A minibinder against an archaeal PepSY domain-containing protein

A phenylalanine projects from a strand of our target, offering its aromatic ring to whatever lies across it. The target is a PepSY domain-containing protein from a Candidatus Woesearchaeota archaeon, and its partner is a 75-residue minibinder. All structures and binding effects here come from computation rather than measurement.

The target sequence: MVLDLKKDLECLQGKNEFKNYKNENSDSYLCAAFTILEPSKKKRWQIDYYSPKSDKMTAFLIDPIFERKDCNTLHKDNEKIHELNIDNIDIGIDDTLNIVTSLKDKSYSNEKVSKIIVILQNINKKEIWNITYLTESFHVLNVHIDAQSGELLKEKFENILSFNAH

The starting binder: MRVLVIDKNFAEIVIVSVDDEDSSVDDAVEKISEELDDLPEDAKEEIKELLENASYKFDDYFITSGNLLIILISK

In silico complex, binder last:
């Protein structure tokens, strides 16, 4: 799989539509990157920018077609949407997925993954790979990996069907 | 239908049932709101519209105007 966030970010920054967005929102900053990994679907990054002055989040998709979607920001009281500093990402997506798959294979070996949700974001001033494995048995494995060190910071495993079963 | 909701801004996860014996779309929206520390009314209305009008194709997802990721899991 070839996902290259830095390349996609450079491509975005070269687009006239993005330059217009920055002219209108000069205070905005990169706050998150998002992708969903599924069999037989082409993968692409959604890149999110946040403008504190307007309190608006804007999502950009580049490939196959450029898209811009403006979003309202849903705050928890007194919490800030932090800037994502791409230069703090020392552990890439492939290394991160190897760590999480090793955890899954060690602790949840009978589970088969159907979908992987990947969010790169700054949580409490730390760049975090927020990884969610959705399994064929309808469990969710959510893991936070420190994007600088590769340290496992959080692990949560939950059975969706037992929560919602009749 | 079951949905997985991820608050991309604050890394929170909610799983709810929609339109089954014990829940409605309105019940699901209120549960999502409670688990995400009380959403504003316009955010709740957007989620309601998305869930009422959602494609019933499994493996579909959408992102709200409030940057919540909603994944349709099962009917």
């Amino acid at each position: 799989m070839v996902l290259d966030l830095k390349k996609d970010l450079e491509c975005l920054q070269g687009k006239n539509e993005f330059k217009n967005y920055k002219n209108e929102n000069s205070d905005s900053y990169l706050c998150a990157a998002f992708t969903i990994l599924e069999p037989s679907k082409k993968k692409r990054w959604q890149i999110d920018y946040y403008s504190p002055k307007s309190d608006k989040m804007t999502a950009f998709l580049i490939d196959p077609i450029f898209e811009r979607k403006d979003c309202n920001t849903l705050h928890k009281d007194n919490e800030k949407i932090h800037e994502l500093n791409i230069d703090n990402i020392d552990i890439g997506i492939d290394d991160t997925l190897n760590i999480v798959t090793s955890l899954k294979d060690k602790s949840y070996s009978n589970e088969k993954v159907s979908k992987i949700i990947v969010i790169l974001q700054n949580i409490n001033k730390k760049e975090i790979w927020n990884i969610t494995y959705l399994t064929e048995s309808f469990h969710v494995l959510n893991v936070h990996i420190d994007a600088q060190s590769g340290e496992l910071l959080k692990e949560k495993f939950e059975n969706i069907l037992s929560f919602n079963a009749h | 239908m079951r949905v997985l909701v991820i608050d991309k801004n604050f890394a929170e996860i909610v799983i709810v049932s929609v339109d089954d014996e014990d829940s409605s779309v309105d019940d699901a929206v209120e549960k999502i709101s409670e688990e995400l520390d009380d959403l504003p009314e316009d955010a709740k209305e957007e989620i309601k519209e998305l869930l009422e009008n959602a494609s019933y194709k499994f493996d579909d997802y959408f992102i709200t105007s409030g940057n919540l990721l909603i994944i349709l899991i099962s009917k």

That ring is target Phe34, initially met by binder Lys8, Tyr61, Ile63 and Leu69. Every change is made to the binder, and each variant is judged against the working design, the best so far.

Does Lys31→Ser + Asp37→Gln + Asn67→Gly make the binder less sticky? Yes, it is predicted to be less sticky, and no reliable pose emerges. Binder Lys31, in the first helix, has no steady contact, while in the loops Asp37 forms a salt bridge with target Lys76 and Asn67 grazes target Met57. Losing the charge or loosening a loop with glycine could be responsible.

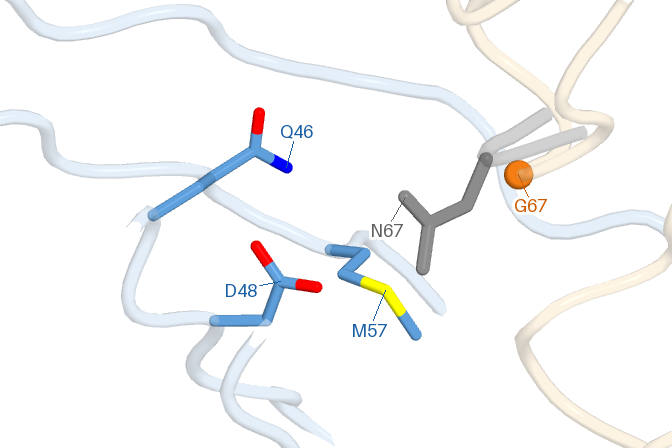
Asn67→Gly, with the old side chain gray, the new residue orange, and target Gln46, Asp48 and Met57 blue. The close-ups each come from a single predicted structure, whose polar contacts are dashed; some don't hold up in repeat predictions, and the text doesn't count them.

Is binding impaired by Leu68→Glu? Yes, predicted binding is impaired. Binder Leu68, on the fourth strand, rests against target Leu74. The variant cannot be placed with confidence, but a carboxylate is probably a poor partner for that oily side chain.

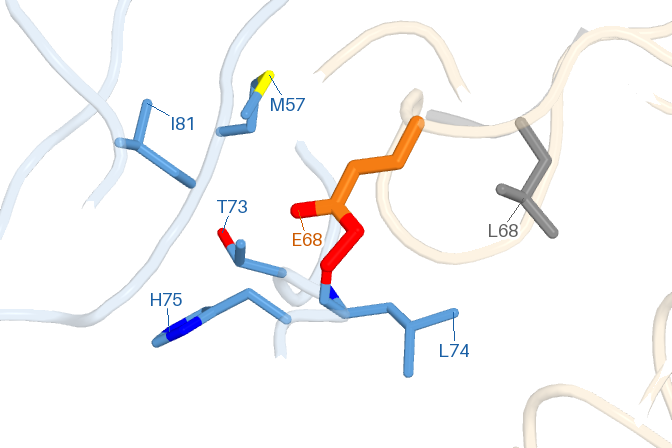
Leu68→Glu near target Thr73, Leu74 and His75.

Would you expect Leu68→Ala to strengthen, weaken or preserve binding? It weakens it, by this estimate, again without a dependable pose. Alanine adds no charge, so simply losing leucine's reach toward target Leu74 seems costly.

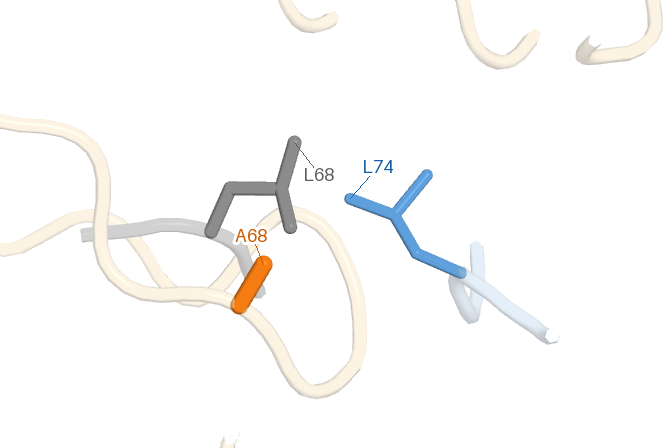
Leu68→Ala beside target Leu74.

Which binds more tightly, Phe10→Trp + Leu68→Val + Leu69→Thr or the working design? The working design, as modelled. Its loop residue Phe10 lies against target His75, Glu79 and Ile81, while its Leu68 and Leu69 cover target Leu74 and Phe34. A bulkier ring or shorter strand side chains could spoil that fit, though the variant's placement is uncertain.

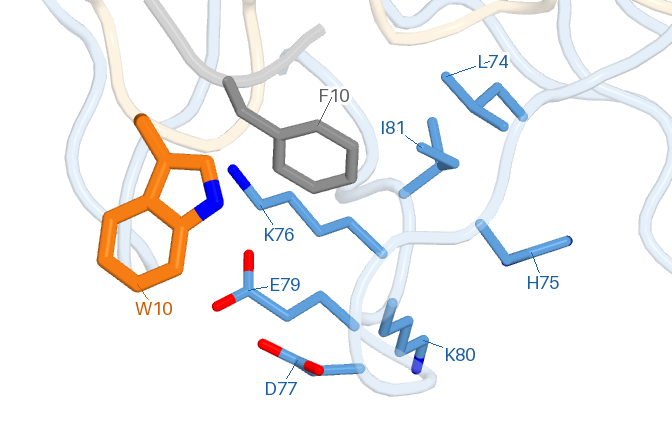
Phe10→Trp among target His75, Lys76, Glu79 and Ile81.

What does Glu12→Leu + Ser65→Lys + Ile73→Val do to affinity? It sharply lowers predicted affinity and leaves the pose unresolved. All are strand positions: binder Glu12 pairs with the charge of target Lys76, Ser65 shares a backbone hydrogen bond with target Asn72, and Ile73 meets target Phe138. Leucine cannot keep the salt bridge and valine has less reach, but the blame cannot be divided.

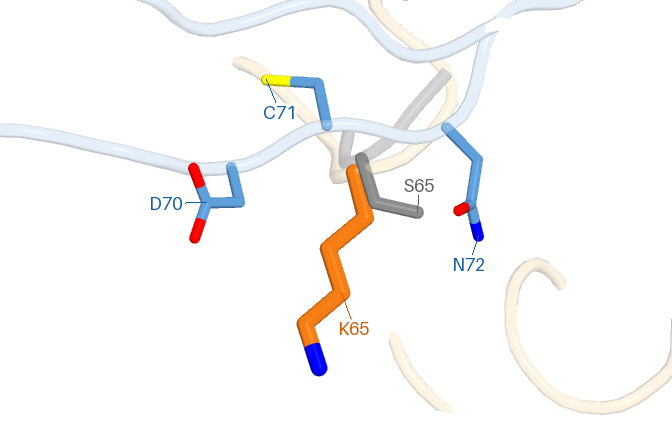
Ser65→Lys beside target Asp70, Cys71 and Asn72.

Is Asn9→Leu a favourable change? Yes, highly favourable for predicted binding. The binder's loop asparagine only skims the surface, whereas leucine settles against target Cys31, Met57 and Ile81, a nonpolar patch that presumably suits hydrocarbon better than an amide. Binder Asp7 also gains a backbone hydrogen bond to target Gln121, although binder Ser65 loses its bond to target Asn72. This variant becomes the working design.

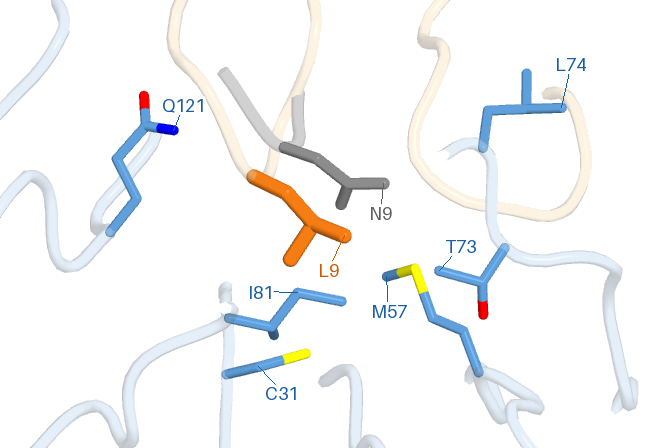
Asn9→Leu among target Cys31, Met57 and Ile81.

With Ile13→Leu, does the binder become less sticky? No, it is computed to be about equally sticky. Either isomer on the second strand leans on target Asn142, and binder Ile15 loses contact with target Phe163 at little apparent cost. The working design stays as it is.

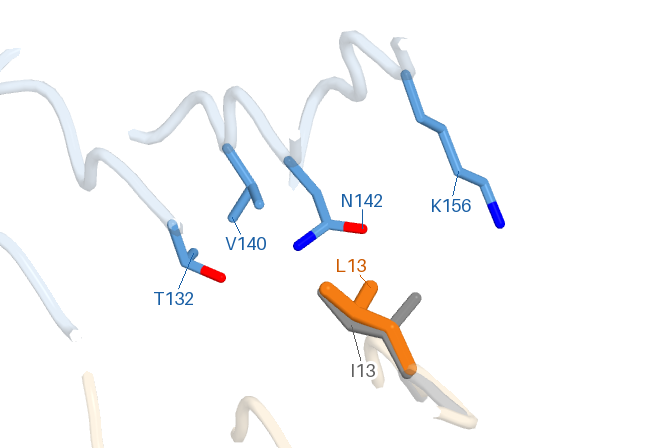
Ile13→Leu near target Thr132, Val140 and Asn142.

Does binding suffer with Phe10→Tyr + Asp19→Glu + Gly66→Pro? Yes, predicted binding suffers badly, and no trustworthy pose is found. Of these binder loop residues, Phe10 nestles against target His75, Lys76, Glu79 and Ile81, while the others hardly reach the target. The added hydroxyl may fit poorly, or proline may forbid a turn that glycine allows.

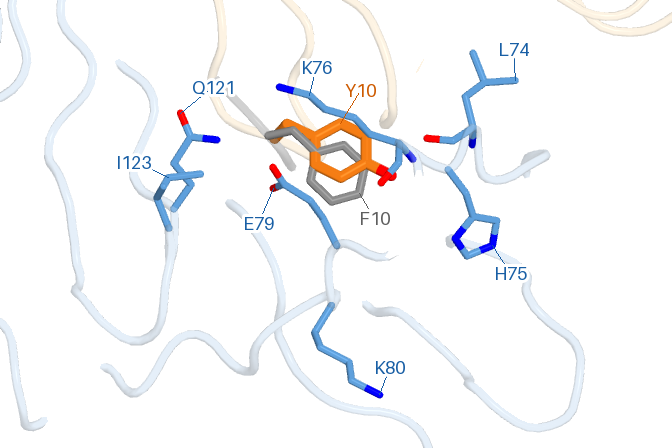
Phe10→Tyr, laid onto the earlier design's pose, near target His75, Lys76 and Glu79.

What is your best guess for Ser74→Pro: stronger, weaker or unchanged binding? Weaker, by this estimate. The serine has no steady target contact, and proline merely brushes target Phe138, so contacts explain little. Proline lacks a backbone NH and may disturb the binder's fourth strand.

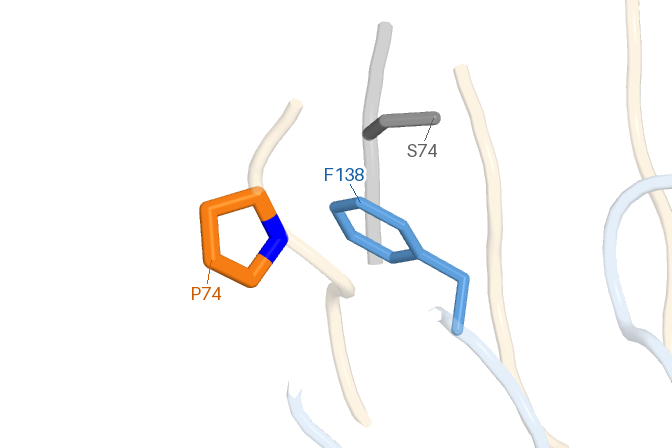
Ser74→Pro near target Phe138.

Compare Leu68→Met with the working design: which holds the target more tightly? The working design, by a wide predicted margin. Methionine still meets target Leu74, but binder Asp7 loses its bond to target Gln121, and binder Phe10 parts from target His75. Leucine's particular shape seems to matter as well as its oiliness.

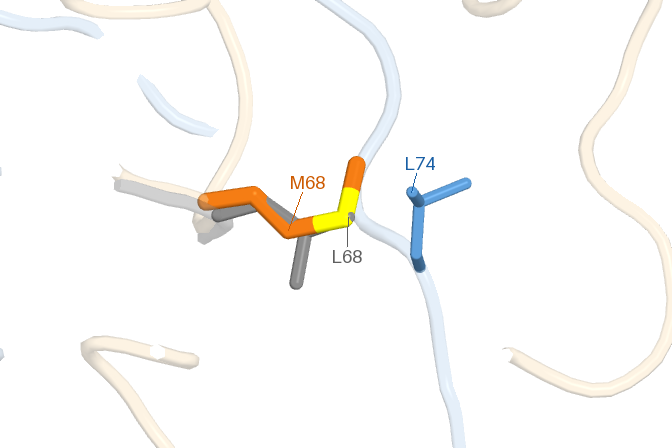
Leu68→Met beside target Leu74.

What happens to affinity with Lys8→Phe? Computed affinity falls steeply. The new ring in this loop keeps lysine's contacts with target Phe34 and Ile119 and adds target Met57, but the salt bridge to target Asp48 disappears. Leaving that carboxylate unpaired plausibly outweighs the extra packing, and binder Asp7 also loses its bond to target Gln121.

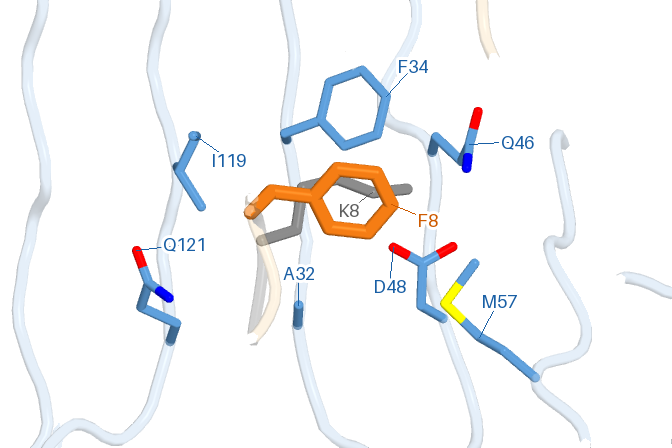
Lys8→Phe among target Phe34, Asp48, Met57 and Ile119.

Could you say whether Leu9→Arg + Glu12→Thr + Pro40→Tyr favours binding? It is predicted to be unfavourable. In a shifted pose, arginine hydrogen-bonds to target His75 and the backbone of Lys76, and the loop tyrosine lies along target Thr73 through Lys76. Yet the binder gives up leucine's contacts with target Cys31 and Met57, the salt bridge to target Lys76, and its Lys8 packing against target Phe34. The gains apparently fail to repay the losses.

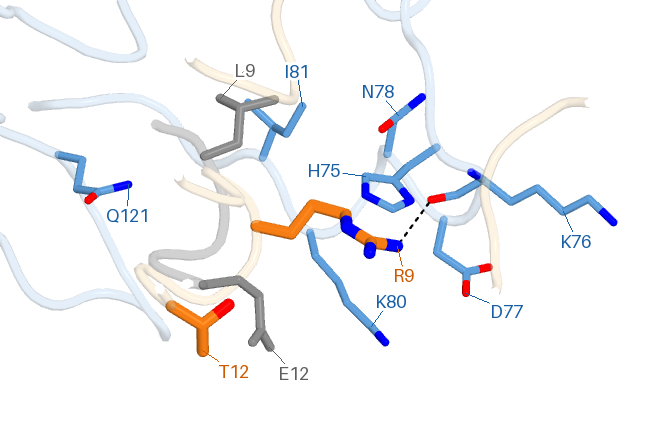
Leu9→Arg + Glu12→Thr near target His75, Lys76 and Ile81.

Is the binder less sticky with Ile6→Leu + Asp60→Ser + Leu68→Ile? Yes, far less, according to the prediction. Binder position 6, on the first strand, trades target Thr132 for Ile117, loop position 60 loses only glancing contacts, and position 68 still touches target Leu74. These modest differences do not explain so large a drop.

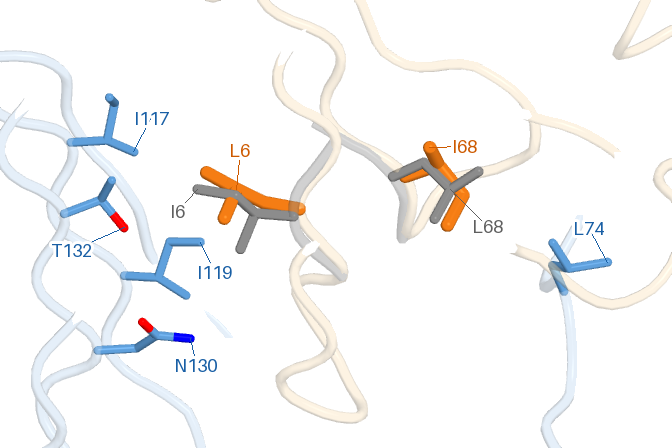
Ile6→Leu + Leu68→Ile with target Leu74, Ile117, Ile119 and Thr132.

Is binding impaired by Ala11→Gly + Ile13→Leu + Glu35→Lys? Not at all; predicted binding is enhanced. On the binder's second strand, glycine only grazes target Ile123, where alanine rested, and Leu13 retains the contact with target Asn142. In its first helix, position 35 lets go of target His166. The contacts offer no clear reason for the gain. Since Ile13→Leu alone is about neutral, the other changes or the combination probably account for it. All three are carried into the working design.

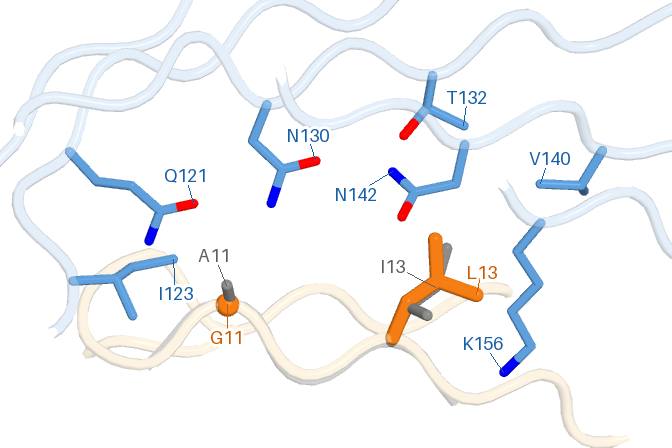
Ala11→Gly + Ile13→Leu near target Gln121, Ile123 and Asn142.

Will Ile71→Thr strengthen, weaken or preserve binding? The calculation says it weakens it. Isoleucine on the binder's fourth strand presses against target Ile117, while the smaller, more polar threonine finds no lasting partner. That loss likely contributes, along with the broken salt bridge between binder Glu12 and target Lys76.

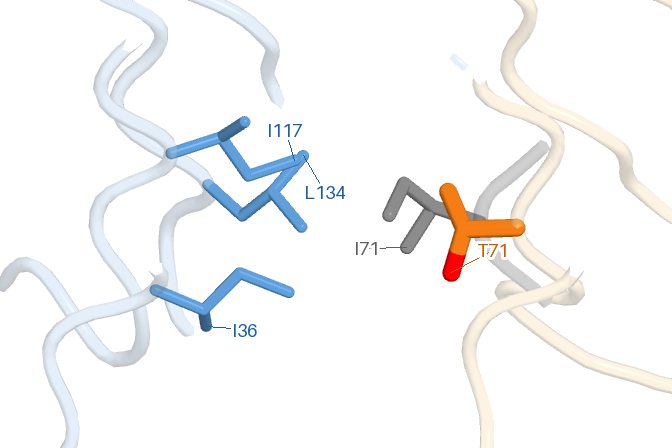
Ile71→Thr near target Ile36, Ile117 and Leu134.

Which is the tighter binder, Asp60→Ile or the working design? The working design is predicted to be much tighter. Its loop aspartate has no steady contact, whereas isoleucine reaches target Phe138. Elsewhere, however, binder Phe10 and Glu12 both lose hold of target Lys76, suggesting that the local gain comes at the expense of the wider fit.

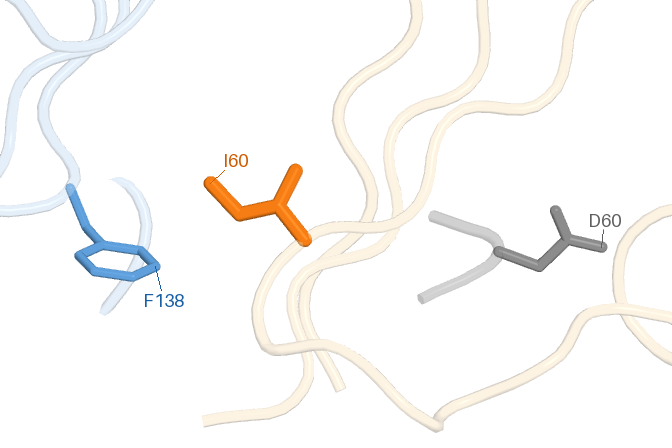
Asp60→Ile beside target Phe138, with the old binder laid onto the new pose.

The best design overall carries Asn9→Leu + Ala11→Gly + Ile13→Leu + Glu35→Lys. It has a confidently modelled interface and is predicted to bind far better than the start.

Its sequence: MRVLVIDKLFGELVIVSVDDEDSSVDDAVEKISEKLDDLPEDAKEEIKELLENASYKFDDYFITSGNLLIILISK

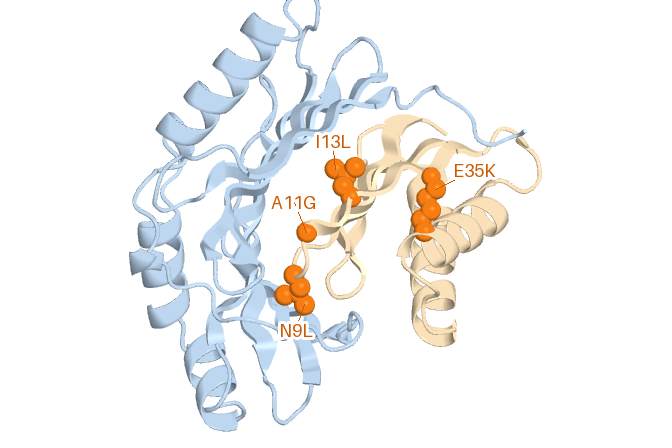
The final complex, with the target pale blue, the binder pale orange, and side chains that differ from the start as orange spheres.

What, then, does this target want? The predictions favour a binder loop with a positive Lys8 for target Asp48, a nonpolar Leu9 for target Cys31, Met57 and Ile81, and an aromatic Phe10 near target His75, followed by an acidic Glu12 for target Lys76. The evidence is firmest for binder positions 8 and 9, since 10 and 12 change only alongside others.

On the binder's fourth strand, the predictions favour aliphatic side chains: leucine specifically at 68 for target Leu74, and isoleucine at 71 for target Ile117. Binder Phe62 and Leu69 cover target Phe34, and binder Ile73 meets target Phe138, though none is tested alone. The predictions argue against charging or shortening binder Leu68, putting proline at binder position 74, and trading the charges of binder Lys8 or Asp60 for hydrophobic bulk, even when that adds a contact.